The target is a nuclear transport factor 2 family protein from a Flavobacterium species.

Target sequence: MNKLKKIPLLSSLFFLVLIGCNNNDDKNSSQNSDEIALLSQETKKVVEHHLEAFIQGDVDKTLEDYTDDSVLISEGINEQGYVKGLAQIRANFENVYANYFPPTTTNFTLETMTVSGETAHITWTSATTDYTTDTFVVRNGKIVAQTFAAKYKQ

Starting nanobody, numbered sequentially along the chain: QVQLVESGGGLVQAGDSLRLSCAASGRTDSTLWMGWFRQALGKEREFVAVINWRIGKGYYTDSVKGRFTISRDNAKNTVYLQMNSLKPEDTAVYYCARWDRSSSSSGSGGSVTNYWGQGTQVTVSS

Predicted starting complex, target first:
Amino acid sequence: MNKLKKIPLLSSLFFLVLIGCNNNDDKNSSQNSDEIALLSQETKKVVEHHLEAFIQGDVDKTLEDYTDDSVLISEGINEQGYVKGLAQIRANFENVYANYFPPTTTNFTLETMTVSGETAHITWTSATTDYTTDTFVVRNGKIVAQTFAAKYKQ
Amino acid sequence: QVQLVESGGGLVQAGDSLRLSCAASGRTDSTLWMGWFRQALGKEREFVAVINWRIGKGYYTDSVKGRFTISRDNAKNTVYLQMNSLKPEDTAVYYCARWDRSSSSSGSGGSVTNYWGQGTQVTVSS
């Protein structure tokens, strides 16, 4: 069986705990650095779970990453440009997996992932797209806001 | 169970054409995508083409775009791959694949079920 071109899972090598800074910065500066690093790790975990669910075409797993307060913003998603809450987000992914993204991952390639605190940005390609990008805002282990854009292959 | 049966492979010369067929048994009212993958000797299986079953739009890997055409016939539950201008590098076992919405989901396709055929050999000599 051909292995899918794996999403490059960032190793734990970037899990640096910034404890014990002995500079002239106050405790607030050190606490802020530690908080950003912890938030970044949590954000990355949620995005990786989301990508694995996407690769499998698993709507139920995809919805684990959202709440009723979540907003997904995308040009062309509907007339108002966004969907909100679990029911609308589920309907969106059912349509996406049925019509735009086959669940095969042999042509899914994660090109970049940048994470800072609660925010992540990815770029990727697929069997149906030349260029795809998402931005995620993650809070309390859930995607609270997401943007999506794609250049579909002709 | 769904079974996928490929046919149409063979030995041809560079520049020739072949048409692969993949007949699917069973119901297809839940089919989302069908496609073709290939595996050359000593290489990993790679994507060739995929077609959305409802819309009928096909997508291709770059190396076959313009030479290969994927199509489907809903009435015959069959997907085709027309391969023109064949090159020795197209030599491979070609596999048909199908993805269905899960039959156990009420009103949605919470997950998909994937099926593969056994493959058909295409050999292109120079």

All structures and changes in binding described here were predicted, not measured.

## Trial 1: CDR1 and CDR2

The L32A, W33F, N52P variant was predicted to bind far worse than the starting nanobody. Originally, L32 lay against target A98, N52 hydrogen-bonded to that residue's backbone, and W33 packed along target A98 to P102 while bonding to the Y97 backbone. Phenylalanine lacks tryptophan's ring NH and proline lacks asparagine's amide, which may explain why no reliable pose emerged.

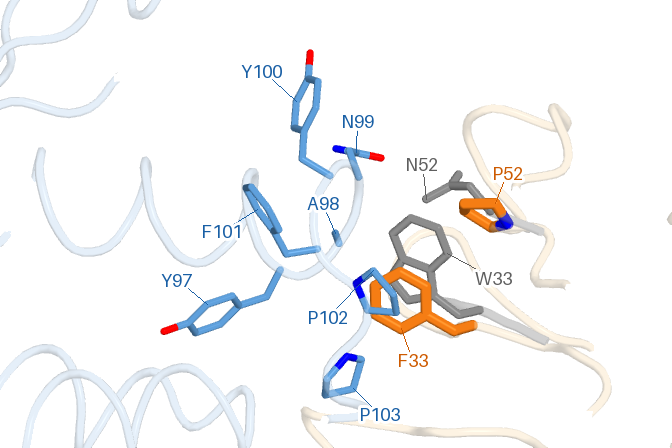
W33F and N52P laid onto the earlier pose by target Y97 to P103, with old side chains gray, new ones orange and target residues blue. In every panel, a dashed line is a polar contact in that particular model; only those that persist from model to model count as bonds in the text.

## Trial 2: CDR2 and CDR3

At a glance, R54L, S108Y and V112I seemed to hurt predicted binding. I112 added target G57 to valine's contact with P103, but L54 and Y108 gave up hydrogen bonds to target N99 and E94. The extra packing apparently fell short of compensating.

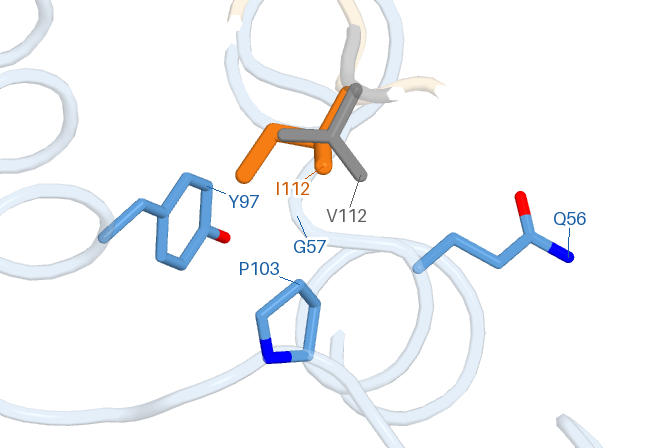
V112I beside target Q56, G57, Y97 and P103.

## Trial 3: Neighbors in CDR3

With S111Y and V112M, the computed outcome was essentially no change. Y111 packed on target D58, which serine had only grazed, and M112 reached target Y97 as well as P103. There was room for these larger side chains but no evident reward, so the starting design remained the current lead.

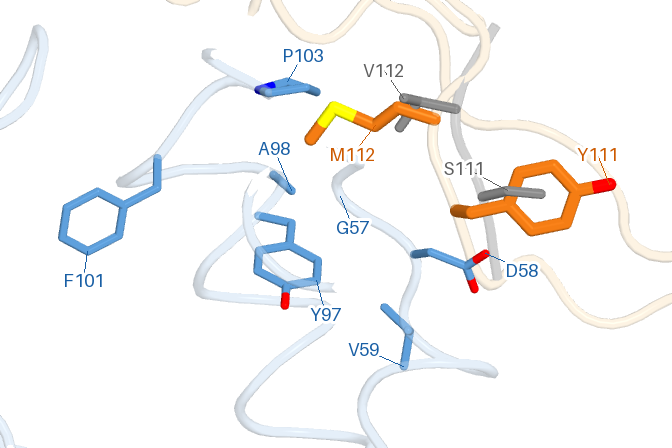
V112M and S111Y near target D58, Y97 and P103.

## Trial 4: Positions 33 and 54

I'd call W33F with R54T a heavy loser for predicted binding. The variant could not be placed with confidence. Both variants carrying F33 had now fared this way, hinting that an aromatic ring alone could not replace tryptophan's bond to target Y97, though R54's bond to target N99 was also at stake.

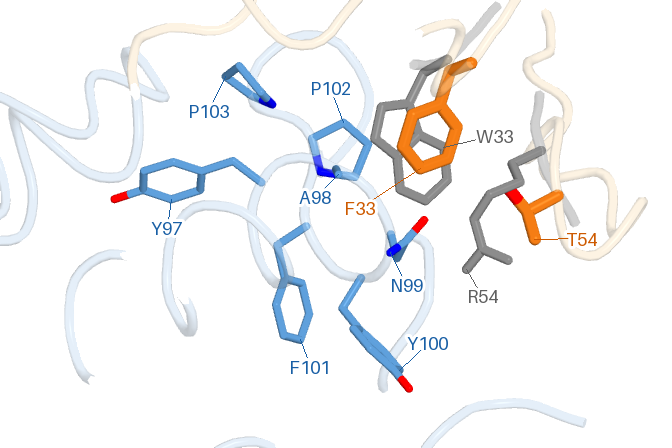
W33F and R54T along target Y97 to P103.

## Trial 5: Positions 52 and 108

Introduced into the current lead, N52D and S108I produced a large loss in predicted binding. No dependable pose was found. Aspartate cannot donate a hydrogen bond as asparagine probably did to the target's A98 backbone, and isoleucine has no hydroxyl to offer target E94. Either could have mattered.

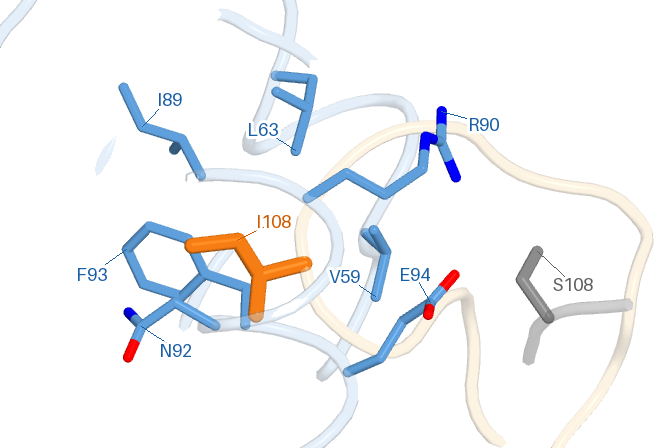
S108I laid onto the earlier pose near target V59, R90 and E94.

## Trial 6: Two serines

Consider S108D with S111T. Predicted affinity stayed about level. D108 traded serine's hydrogen bond to target E94 for a salt bridge with target R90, while T111, like serine, only brushed target G57 and D58. One polar contact seemed to stand in for another, and neither substitution was kept.

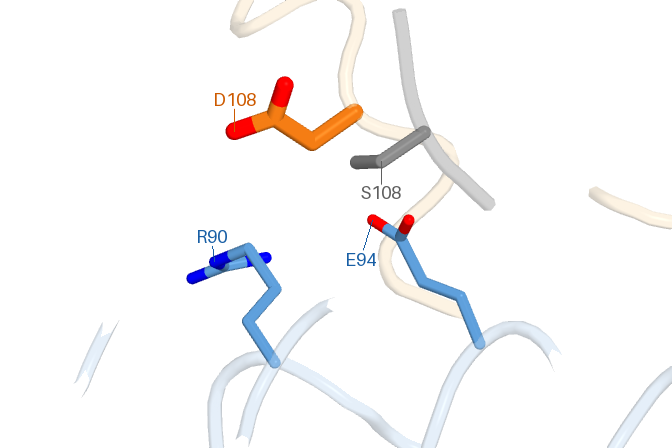
S108D with target R90 and E94.

## Trial 7: An arginine and two glycines

The R54K, G109P, G110F variant was predicted to bind much worse. None of the new residues held a steady contact, and the bonds from R54 to target N99 and from G110's backbone to target V59 disappeared. The pose shifted, costing F37, F47 and V50 contacts too. Glycine allows backbone shapes that other residues resist, and CDR3 may have needed that freedom.

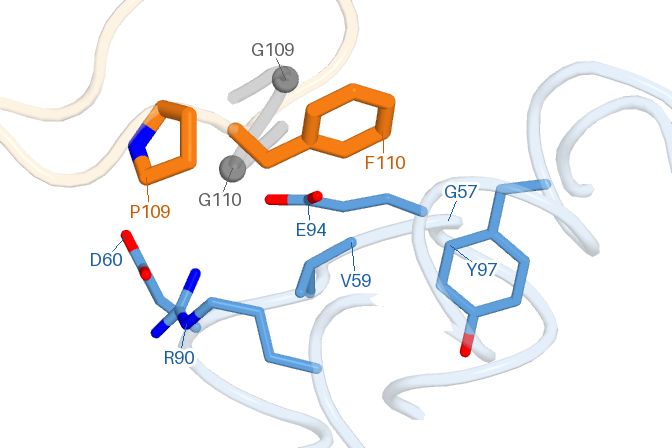
G110F and G109P near target V59, D60 and E94.

## Trial 8: Positions 52, 54 and 107

On a quick look, N52G, R54L and G107D appeared to weaken modelled binding. G52 lost the hydrogen bond to target A98, L54 merely skimmed target N99, and D107 found no lasting partner, just as glycine had not. A new salt bridge from the nanobody's D62 to target K153 apparently did not cover the losses.

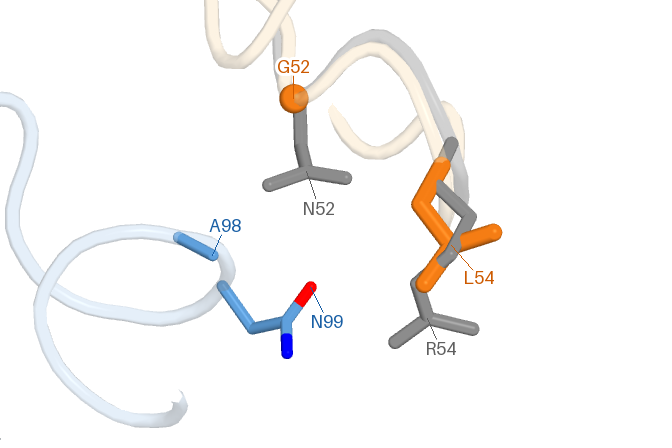
N52G and R54L beside target A98 and N99.

## Trial 9: Two aromatics and a glycine

Next came Y59I, W99F and G109D, and the predicted result was a steep decline. Y59 had rested on target T128, and W99 on target P103 and T104. Shrinking both plausibly weakened that packing, while D109 put an acid where glycine had grazed target E94. Without a trustworthy pose, these remained guesses.

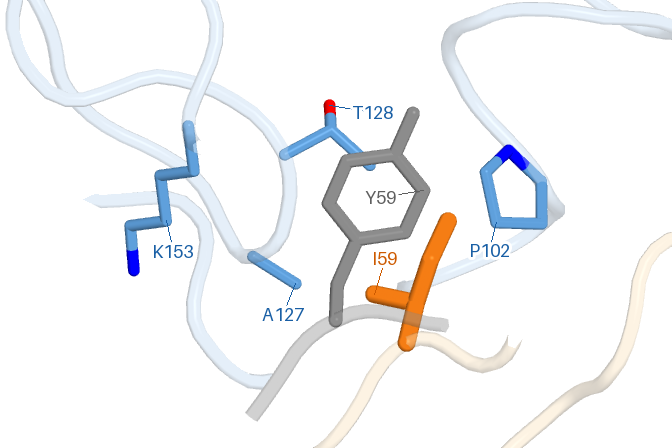
Y59I near target A127, T128 and K153.

## Trial 10: All three loops

I'd rate L32W, K57R and S111E a major setback for predicted binding. The model found no convincing pose. Tryptophan may have been too bulky for leucine's place against target A98, and E111 may have been repelled by target D58. K57R kept the charge of a residue that had lain against target Q154.

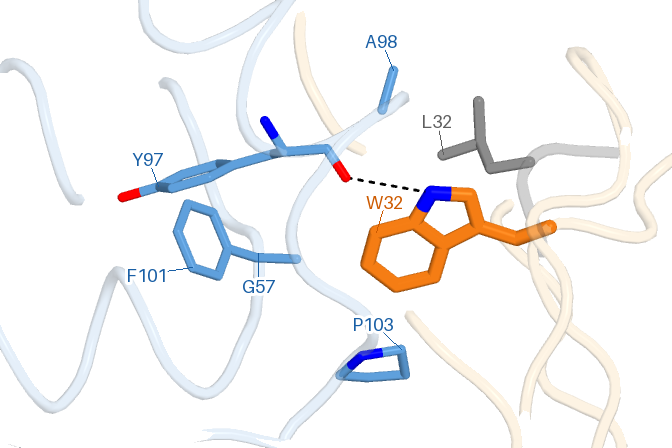
L32W near target Y97, A98 and F101.

## Trial 11: Positions 54, 99 and 112

Added to the current lead, R54Q, W99Q and V112F brought a sharp drop in predicted binding. The pose became uncertain. W99 and V112 had both packed on target P103, and aromatic faces suit proline rings, so a polar glutamine at 99 was a likely liability. The rigid F112 and shorter Q54 could also have contributed.

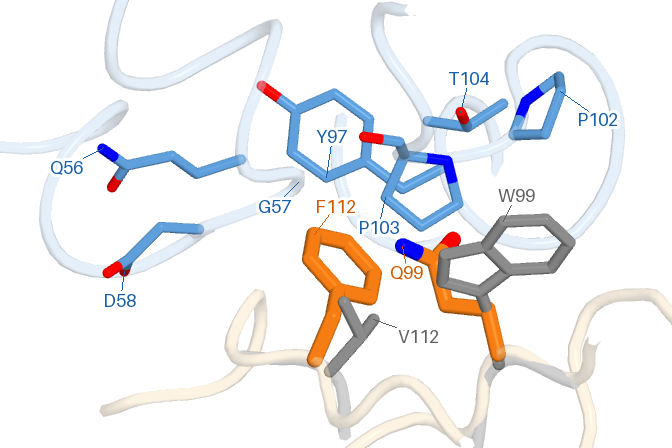
V112F and W99Q laid onto the earlier pose around target P102, P103 and T104.

## Trial 12: Positions 33 and 55

Take W33I with I55Y. Predicted affinity fell a long way, and no credible pose remained. I55 had made no steady contact, so suspicion fell mainly on position 33, where isoleucine could supply neither tryptophan's broad surface nor its hydrogen bond to target Y97.

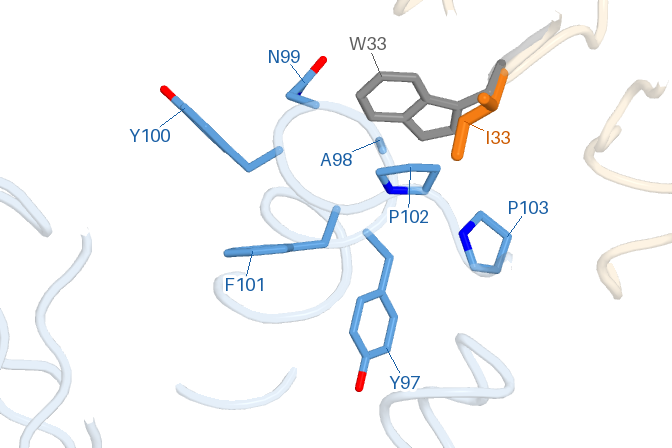
W33I laid onto the earlier pose along target Y97 to P103.

## Trial 13: Three ring side chains

The Y59H, G107H, V112Y variant was expected to bind far worse. Its placement was unreliable. Histidine offered target T128 a smaller ring, and G107 had no steady contact to lose. Since the flexible M112 had been tolerated, tyrosine's stiff bulk beside target P103 was one possible problem.

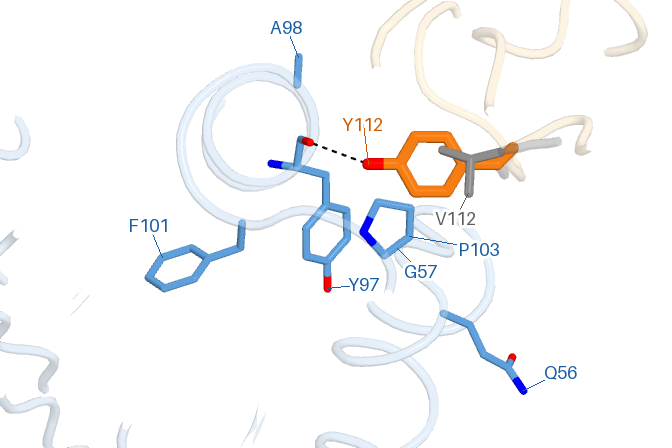
V112Y near target G57, Y97 and P103.

## Trial 14: A charge and a methyl group

In brief, R54E with G110A seemed to reduce predicted binding. E54 no longer hydrogen-bonded to target N99, A110 lost glycine's backbone bond to target V59, and the nanobody's F37 came away from target T104. Even a methyl group at 110 may have disturbed the loop.

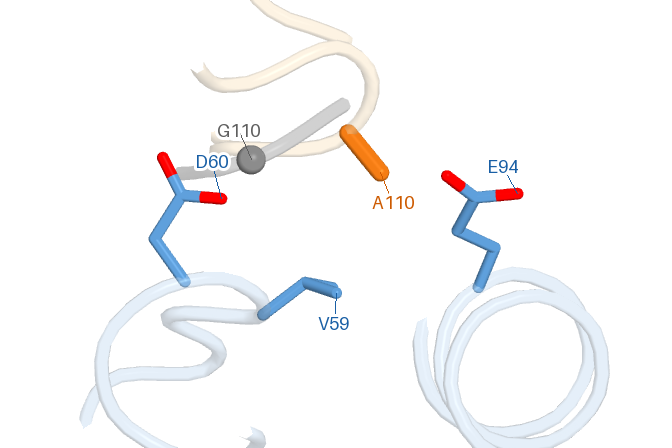
G110A near target V59, D60 and E94.

## Trial 15: Positions 32 and 55

The nanobody received L32P and I55R, and the predicted outcome was an improvement. P32 kept leucine's contact with target A98, and R55 packed on target N99, where isoleucine had made no steady contact. Elsewhere, the nanobody's R101 gained a hydrogen bond to the target's G57 backbone, while R54's bond to N99 and F37's contact with target T104 lapsed.

Arginine's reach may have let position 55 take over from 54, and proline may have steadied CDR1. Neither was tested alone, and both were carried into the new current lead.

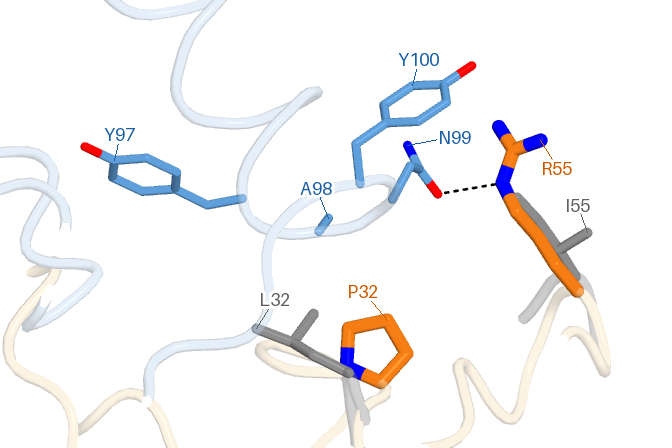
I55R and L32P beside target Y97 to Y100.

## Trial 16: Positions 30, 54 and 56

I'd call S30N, R54P and G56N a winner for predicted binding. Positions 30 and 56 had no steady contacts before or after, and P54 only grazed target A98 and N99, replacing an arginine that had already disengaged. W33 gained packing on target T128 and N52 on target N99, while F37 left target T106.

The substituted residues' own contacts did not explain the gain, though proline may have helped shape CDR2. All three joined the current lead.

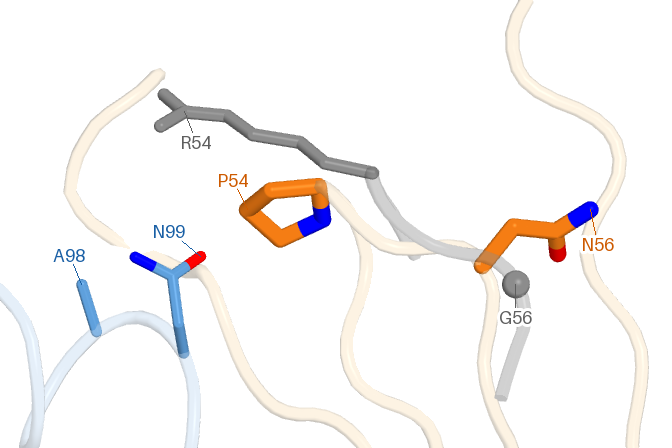
R54P and G56N near target A98 and N99.

## Trial 17: Along CDR2

Made in the current lead, P54K, K57R and Y59H produced a large loss in predicted binding. K54 and R57 lost their predecessors' light contacts, and H59 packed on target A127 and T128 in place of T128 and K153.

N52 traded its packing on target N99 for a bond to that residue's backbone, R55 lost its own bond to the same backbone, and the nanobody's K65 came close to the like-charged target K153. Together these suggested an unfavorable repositioning of CDR2.

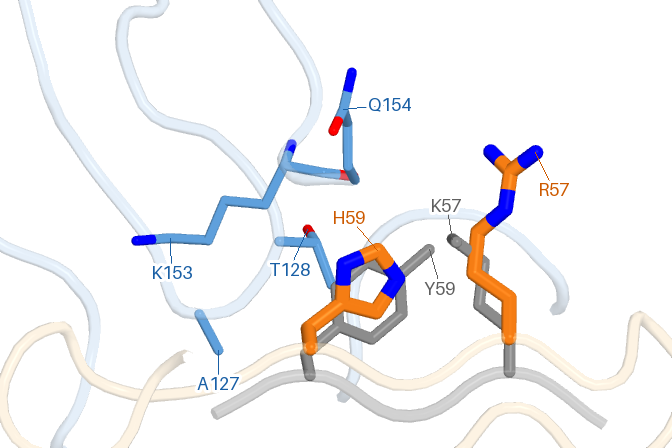
Y59H and K57R near target A127, T128, K153 and Q154.

## What this target wants

The best design came from trial 16 and carried S30N, L32P, R54P, I55R and G56N. It was predicted to bind far better than the starting nanobody, with a confidently modelled interface.

Final sequence: QVQLVESGGGLVQAGDSLRLSCAASGRTDNTPWMGWFRQALGKEREFVAVINWPRNKGYYTDSVKGRFTISRDNAKNTVYLQMNSLKPEDTAVYYCARWDRSSSSSGSGGSVTNYWGQGTQVTVSS

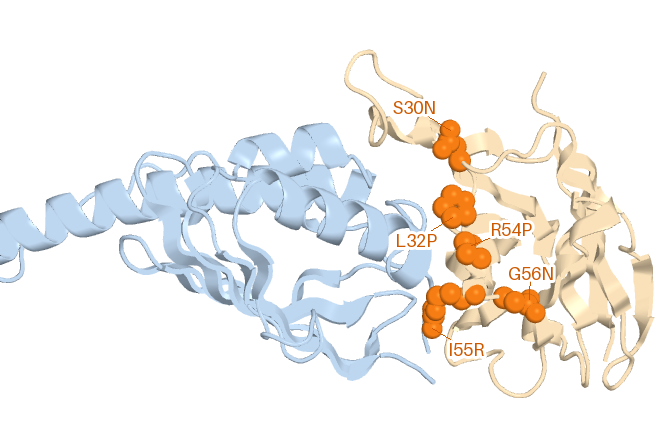
The final complex, with the target pale blue, the nanobody pale orange and side chains that differ from the start as orange spheres.

The predictions favor a binder built around target Y97 to P103. W33 covered that stretch and hydrogen-bonded to the backbone of Y97 and A98. N52 and R55 suited the backbone at target A98 and N99, probably as hydrogen-bond donors, while prolines fitted at binder positions 32 and 54.

Around that center, the models favor aromatic packing: W99 on target P103 and T105, and Y59 on target T128 and K153. The framework helped too, with F37 and W116 on target T105 and F47 on target N107 and A127.

In CDR3, the predictions favor small, polar or flexible residues facing target V59, D60, R90 and E94. In the final model, S104 and S106 bonded to D60, S108 to R90 and E94, and G109 to the V59 and D60 backbone. Valine or methionine sufficed at 112, beside target P103.

The predictions argue against replacing W33, N52, Y59, W99, G109 or G110, and against bulky residues at 108 or aromatics at 112. Every variant with such a change fared worse, but each carried other substitutions too, so no single position was isolated as the cause.